# Editing a minibinder against spermine/spermidine N-acetyltransferase

The target is spermine/spermidine N-acetyltransferase from Psychromonas.

Target sequence: MRTMPDNIKICKKNQLDLLRAISIETYRDTFSNSNSETLMTHYFQDALNKEKLQAELNHPNSTFYFIYVAKKVAGFLKVNVMSAQTDIKDYHALEIERFYIRKSFLRKGLGKQLMNFTCDLARQENKEFIWLGVWENNIPALHFYKKMGFYKIGTHPFNMAGDIQTDLLLQKDL

Starting binder sequence: MERHVFRVTKADAEELARRLGQREPSFVLPLRDGRRIIVIVSDDPHTLTAEQVMEEIERLIREAEA

Here is the predicted structure of the unmutated complex.
Amino acid sequence: MRTMPDNIKICKKNQLDLLRAISIETYRDTFSNSNSETLMTHYFQDALNKEKLQAELNHPNSTFYFIYVAKKVAGFLKVNVMSAQTDIKDYHALEIERFYIRKSFLRKGLGKQLMNFTCDLARQENKEFIWLGVWENNIPALHFYKKMGFYKIGTHPFNMAGDIQTDLLLQKDL
Amino acid sequence: MERHVFRVTKADAEELARRLGQREPSFVLPLRDGRRIIVIVSDDPHTLTAEQVMEEIERLIREAEA
Repeated sequence: MRTMPDNIKICKKNQLDLLRAISIETYRDTFSNSNSETLMTHYFQDALNKEKLQAELNHPNSTFYFIYVAKKVAGFLKVNVMSAQTDIKDYHALEIERFYIRKSFLRKGLGKQLMNFTCDLARQENKEFIWLGVWENNIPALHFYKKMGFYKIGTHPFNMAGDIQTDLLLQKDL
Repeated sequence: MERHVFRVTKADAEELARRLGQREPSFVLPLRDGRRIIVIVSDDPHTLTAEQVMEEIERLIREAEA
């Protein structure tokens, strides 16, 4: 990709520890008000363990990216295509599975920059739309995605350690 | 048309299919208002039980018929 911004890089397989740390941070920022520390720790051990994250890094249809400010990781992105998509396997789409800007790096235009990069990726692969799930109570994220041109196409309820939560499914046409 | 996606274990998907008159454990059930319920067999850690899914499906059916 010849137009890749200098501050967005593919997450390398040897960056597993960094990827796990930022994934845990993302989960805490999203769900800490609704889950006990014990429940979140079980999730980190079961779903974000190093073996599972390594398998995700190795999957040919999933890609992780970091966005940097200077030499610091400011956020990350996980995109899925084809059979790697989590709910539907529409090969005309790119899924954003994880999209996160760290709190200390907010209000610097990084979210829009990362979204523009994602749209460019999808267009280069001739995808017709981008879709994602976002927790219905993540109001700042919902506001951001609406500004980026996403609209609701459905729901996906899920089990969070015995508690039912709901993601809204959103789509952006390209 | 909105899609409502539910991921469940194979055993729970089979129970849902039986209760909803579906031939296969993964299925699409269209609602009266054009929305769709999509049940997917999955082994991920965030699956729902058949009863949790039935409760939500019944709510969606009532909404579509109102």

All structures and outcomes here are computed predictions, and none comes from a binding measurement.

## His4Pro

Q: What does His4Pro do in the binder's first strand?

A: It brings a large predicted loss. His4 rests against target Thr155 and hydrogen-bonds to it, whereas the proline design cannot be placed reliably. Proline lacks a backbone NH and probably distorts this strand, which pairs with a target strand.

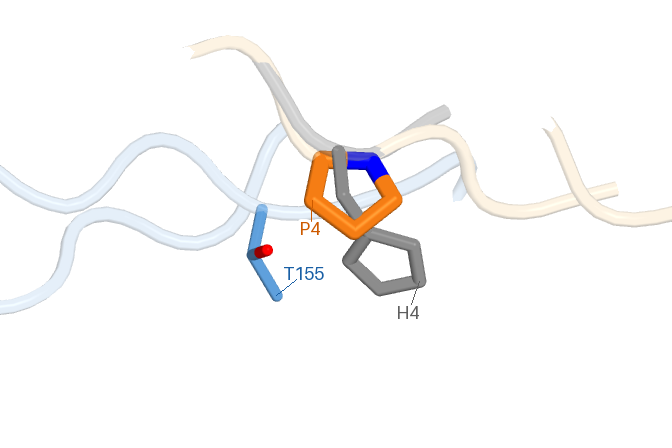
His4Pro overlaid on the earlier pose near target Thr155, with the old side chain gray, the new one orange and target residues blue. These views use one predicted model apiece and draw its polar contacts as dashes; the text follows the consensus of the predictions, so the two can differ.

## His46Gly

Q: How does His46Gly, in a binder loop, fare?

A: Predicted affinity decreases sharply. His46 lies against target Tyr43, Phe158 and Met160 and hydrogen-bonds to the backbone of Asn159. Glycine leaves the binding mode uncertain, plausibly because it removes the ring and loosens the loop.

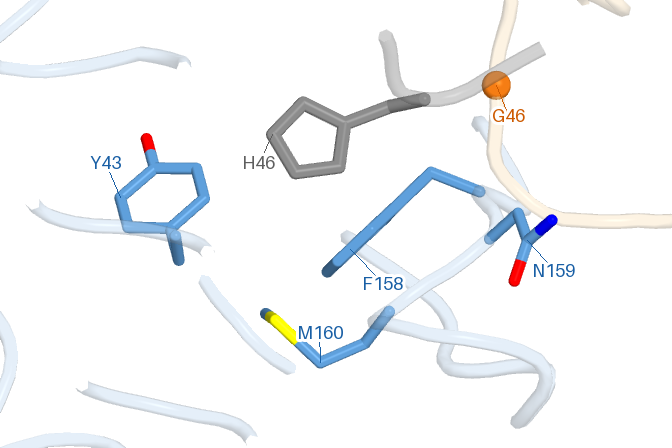
His46Gly overlaid on the earlier pose, with target Tyr43, Phe158, Asn159 and Met160.

## Ile40Val

Q: What follows from Ile40Val in the binder's third strand?

A: It gives a predicted gain and becomes the best design so far. Ile40 presses against target Asp87, while valine, one carbon smaller, just grazes Thr86 and Asp87. Less hydrophobic bulk may suit this polar loop.

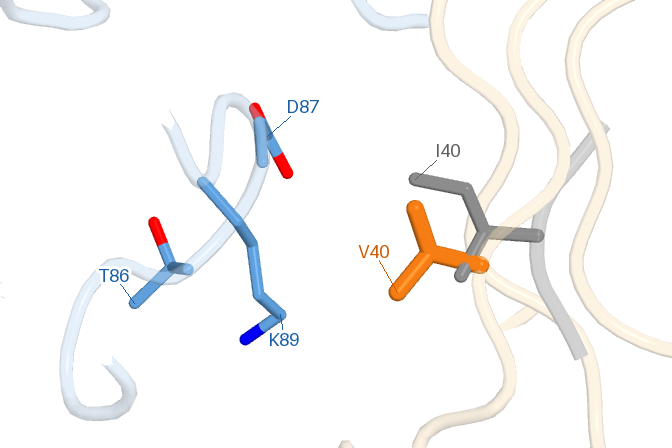
Ile40Val beside target Thr86, Asp87 and Lys89.

## Arg3Ile and His46Gly

Q: What if Arg3Ile, in the first strand, accompanies His46Gly?

A: The design comes out far behind in the prediction. Arg3 contacts target Ile88 and makes backbone hydrogen bonds with Ile153 and Thr155, but no dependable complex shows what isoleucine does. His46Gly already gives a large loss alone, so this says little about Arg3Ile.

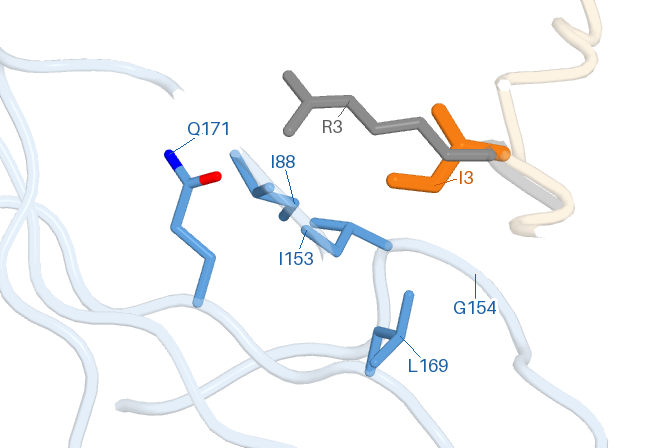
Arg3Ile near target Ile88, Ile153 and Leu169.

## His46Ile and Gln52Ala

Q: How does His46Ile do alongside Gln52Ala, in the binder's second helix?

A: The result is a large predicted loss. His46's ring and Gln52's side chain, which meets target Ile164, are both replaced, and no trustworthy pose emerges. Branched isoleucine may be a poor substitute for a flat, polar ring, though either edit could be responsible.

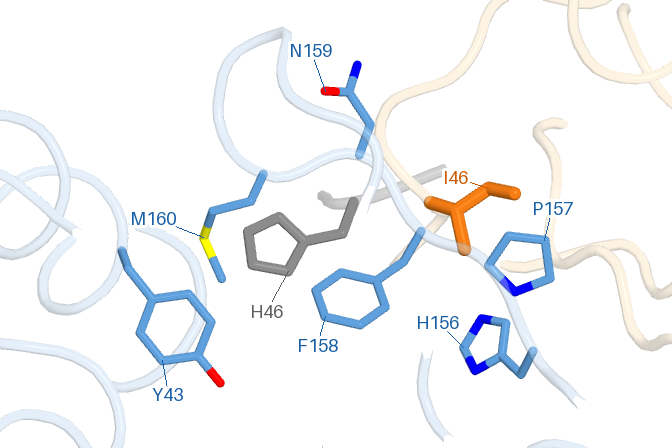
His46Ile overlaid on the earlier pose, with target Tyr43 and His156 through Met160.

## Arg3Ile and Arg23Gly

Q: What happens when Arg3Ile comes with the loop edit Arg23Gly?

A: Predicted affinity increases, and both edits are carried forward. Ile3 keeps the backbone bonds and the contact with target Ile88, and adds packing against Ile153 and Leu169. Meanwhile, binder Glu2 loses a salt bridge to target Lys152. Neither Arg23 nor Gly23 contacts the target steadily, so covering the hydrophobic patch is a plausible explanation, but the edits are not separated.

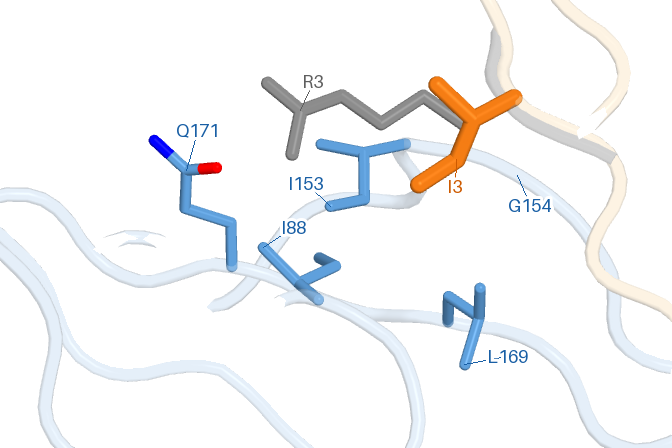
Arg3Ile among target Ile88, Ile153, Gly154, Leu169 and Gln171.

## Met1Gly and Glu56Gln

Q: What comes of Met1Gly at the binder's N-terminus with Glu56Gln in its second helix?

A: This design comes out ahead in the prediction and is now the best design so far. Position 1 brushes target Ile153 before and after. Gln56 sheds a negative charge and lightly touches target Ile164, where Glu56 has no lasting contact. Such faint contacts do not explain the gain.

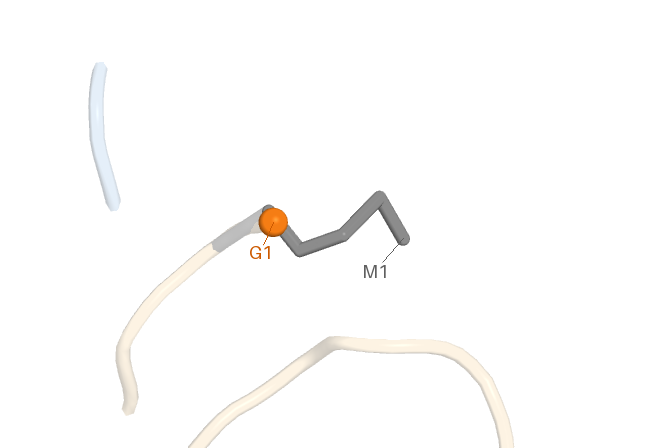
Met1Gly, with no target residue near enough to draw.

## Gly1Tyr and Glu2Ser

Q: How do Gly1Tyr and Glu2Ser, both at the N-terminus, turn out?

A: Predicted affinity decreases greatly. The old residues only skim the target. Tyr1 lies against target Lys152, Gly154 and Thr155, and Ser2 hydrogen-bonds to the backbone of target Ile153. However, binder His46 loses its contact with target Met160, so the new contacts may come at the expense of the fit elsewhere.

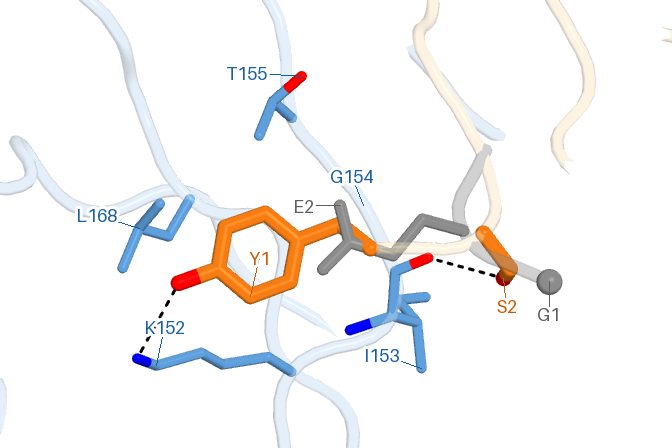
Gly1Tyr and Glu2Ser near target Lys152 through Thr155, with the old binder overlaid on the new pose.

## Val40Ser

Q: What is the effect of Val40Ser in the third strand?

A: It produces a predicted loss. Valine's light touch on target Thr86 and Asp87 disappears with the smaller, polar serine. Valine also favors strand structure more than serine does, so it may offer a useful balance of size and strand support.

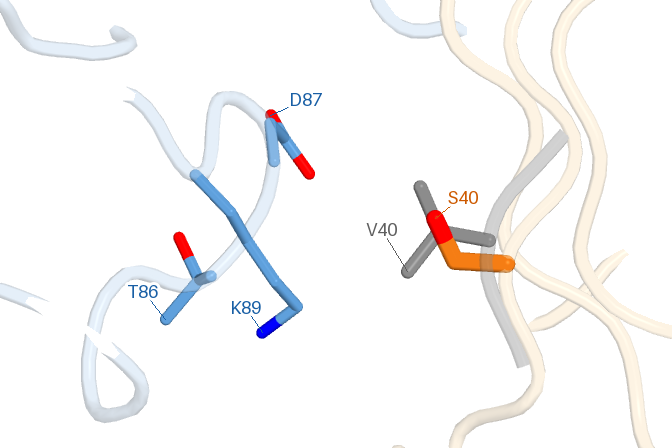
Val40Ser beside target Thr86, Asp87 and Lys89.

## Ile3Thr and His46Gly

Q: Where does combining Ile3Thr with His46Gly lead?

A: The pair comes out behind in the prediction. Thr3 keeps its backbone bonds but gives up packing against target Ile88, Ile153 and Leu169. Gly46 retains only a backbone bond to target Asn159, losing histidine's packing and the hydrogen bond it now makes to target Tyr27. Backbone pairing apparently cannot make up for those side chains.

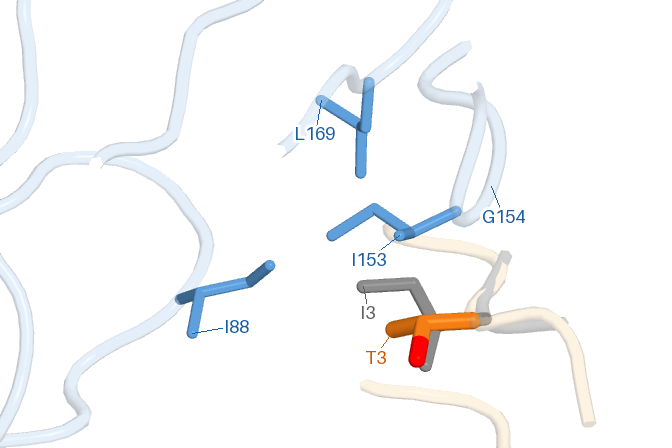
Ile3Thr near target Ile88, Ile153, Gly154 and Leu169.

## Pro45Glu and His46Gly

Q: What about the neighboring loop edits Pro45Glu and His46Gly?

A: Predicted affinity decreases. Pro45 sits against target Tyr43 and Ala47. Glu45 keeps the Ala47 contact and forms a salt bridge with target Lys52, but also lies against the like-charged target Asp46. Gly46 again holds just one backbone bond. The new salt bridge, and added packing of binder Arg7 against target Thr86, seem too little to compensate.

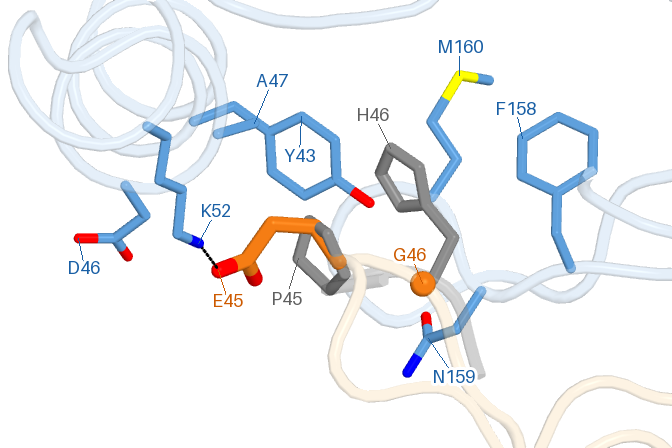
Pro45Glu and His46Gly with target Tyr43, Asp46, Ala47, Lys52 and Asn159.

## Val40Ala and Leu48Asp

Q: How does the design respond to Val40Ala with the loop edit Leu48Asp?

A: A large predicted loss follows, with no reliable placement on the target. Leu48 nestles against target Pro157, Phe158, Asn159 and Ile164, a mostly nonpolar surface where aspartate's charge is probably costly. Alanine also shortens the side chain that grazes target Thr86 and Asp87, and may contribute.

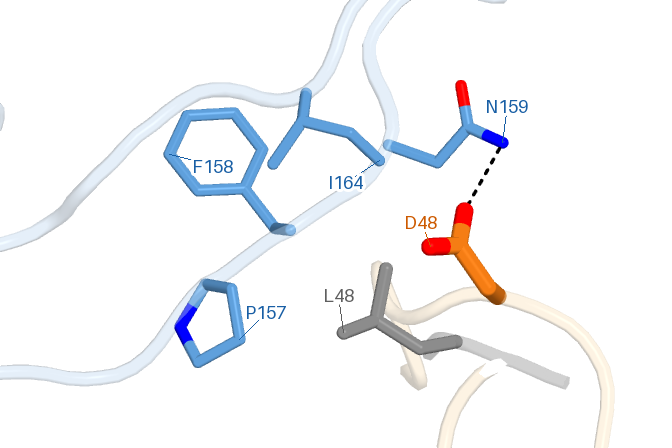
Leu48Asp near target Pro157, Phe158, Asn159 and Ile164.

## Ile3Arg and Val40Ile

Q: What if Ile3Arg and Val40Ile restore two starting residues?

A: The design falls far behind in the prediction. Arg3 keeps its backbone bonds and target Ile88 but loses packing with Ile153 and Leu169, while Ile40 again presses on target Asp87. Binder His4 gains packing with target Thr155, and binder Leu48 loses target Ile164. This fits the earlier gains at these positions without showing each edit's share.

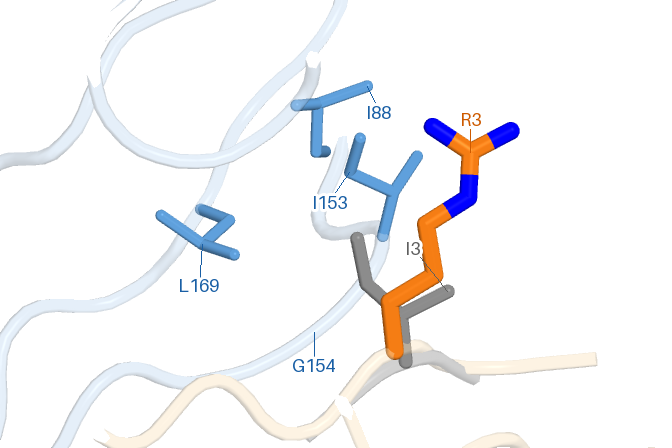
Ile3Arg beside target Ile88, Ile153, Gly154 and Leu169.

## Phe6Val and Arg7Gln

Q: What do Phe6Val and Arg7Gln do in the first strand?

A: Together they give a predicted loss. Val6 still meets target Pro157. Gln7 stays against target His156 and hydrogen-bonds to Asp87 and the backbone of Thr86, but arginine's salt bridge to Asp87 is gone. Binder Leu48 also loses target Ile164. Both the missing charge and the smaller residue at position 6 could matter.

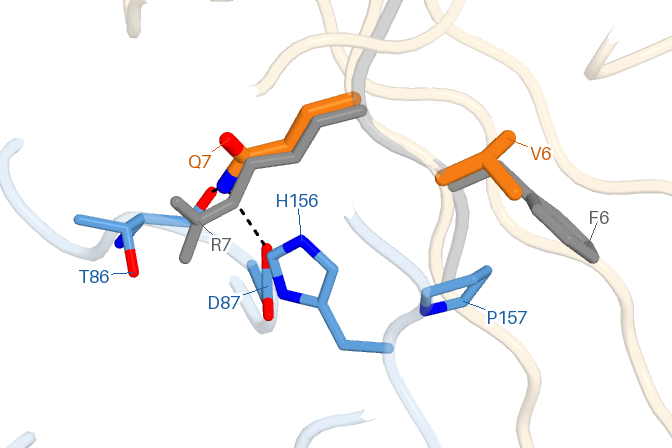
Phe6Val and Arg7Gln with target Thr86, Asp87, His156 and Pro157.

## Arg7Lys

Q: How does Arg7Lys fare on its own?

A: Predicted affinity decreases. Lysine preserves the salt bridge to target Asp87 and the contact with His156, but drops the hydrogen bond to Thr86. Binder Pro45 also loses target Tyr43. Charge alone seems insufficient, perhaps because arginine's broad guanidinium group can engage two partners at once.

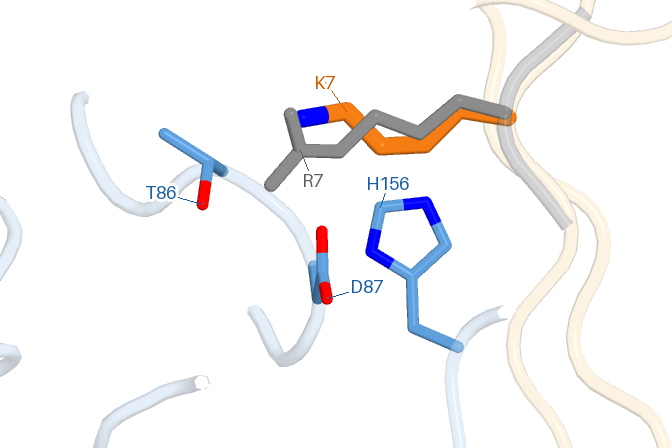
Arg7Lys beside target Thr86, Asp87 and His156.

## Glu2Asn and Arg7Gln

Q: What results from pairing Glu2Asn with Arg7Gln?

A: This design comes out behind in the prediction. Asn2 rests on target Gly154, replacing glutamate's faint contacts with Lys152 and Ile153. Gln7 again trades the salt bridge to target Asp87 for a hydrogen bond, a likely cost, though it is not isolated here.

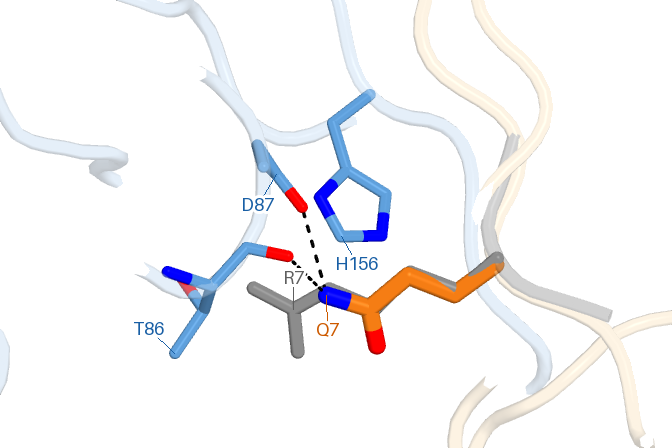
Arg7Gln near target Thr86, Asp87 and His156.

## Val5Ile

Q: What does Val5Ile change in the first strand?

A: It causes a large predicted loss. Both residues contact target Asp87 and Leu169 and pair with the backbone of Thr155, so the contacts do not explain the result. The extra carbon might crowd a snug site.

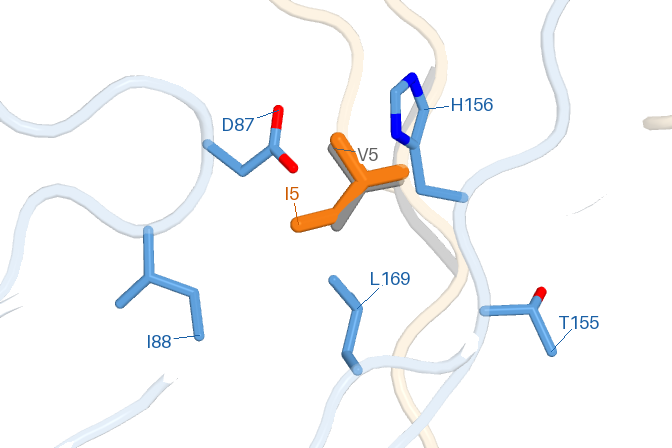
Val5Ile among target Asp87, Ile88, Thr155, His156 and Leu169.

## Ile3Val and His4Tyr

Q: How do the adjacent strand edits Ile3Val and His4Tyr turn out?

A: Predicted affinity decreases. Val3 keeps the backbone bonds but no longer packs against target Ile88, Ile153 or Leu169. Tyr4 merely brushes target Thr155, where histidine makes a hydrogen bond. Either change could account for the loss.

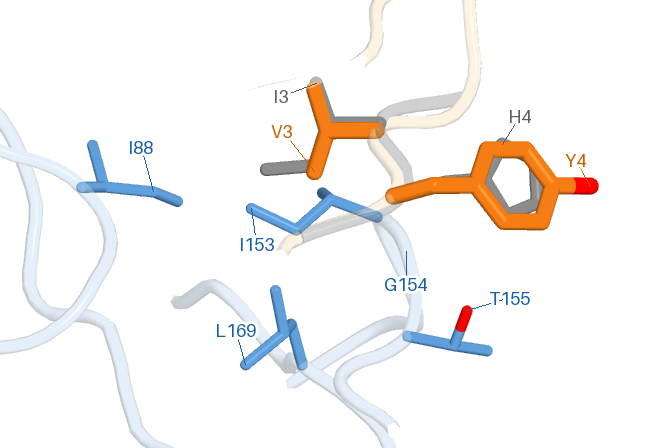
Ile3Val and His4Tyr with target Ile88, Ile153, Thr155 and Leu169.

## The best design and what the predictions favor

The best design overall carries Met1Gly, Arg3Ile, Arg23Gly, Ile40Val and Glu56Gln. It comes out far ahead of the start in the prediction, with a confidently modelled interface.

Final binder sequence: GEIHVFRVTKADAEELARRLGQGEPSFVLPLRDGRRIIVVVSDDPHTLTAEQVMEQIERLIREAEA

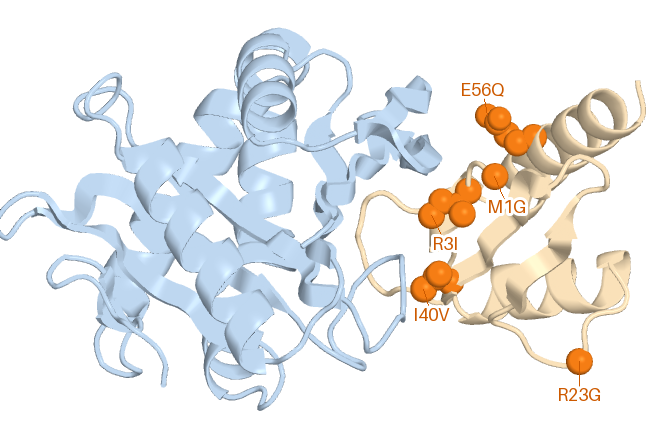
The final complex, with the target pale blue, the binder pale orange and side chains that differ from the start as orange spheres.

The predictions favor a first strand that pairs with the backbone of target Ile153 and Thr155. Along it, they favor hydrophobic Ile3 against target Ile88, Ile153 and Leu169, hydrogen-bonding His4 at target Thr155, compact Val5, Phe6 against target Pro157, and Arg7 engaging both target Thr86 and Asp87.

A binder loop supplies the other main contacts. Pro45 meets target Tyr43 and Ala47, His46 combines ring packing with hydrogen bonds to target Tyr27 and Asn159, and nonpolar Leu48 covers the surface around target Phe158 and Ile164. At binder position 40, valine is preferred to both isoleucine and serine.

Single edits argue against proline at binder position 4, extra bulk at 5, lysine at 7 and glycine at 46. Less directly, paired edits suggest avoiding a shorter or polar residue at 3, a neutral one at 7, a negative charge at 48, and Tyr1 with Ser2.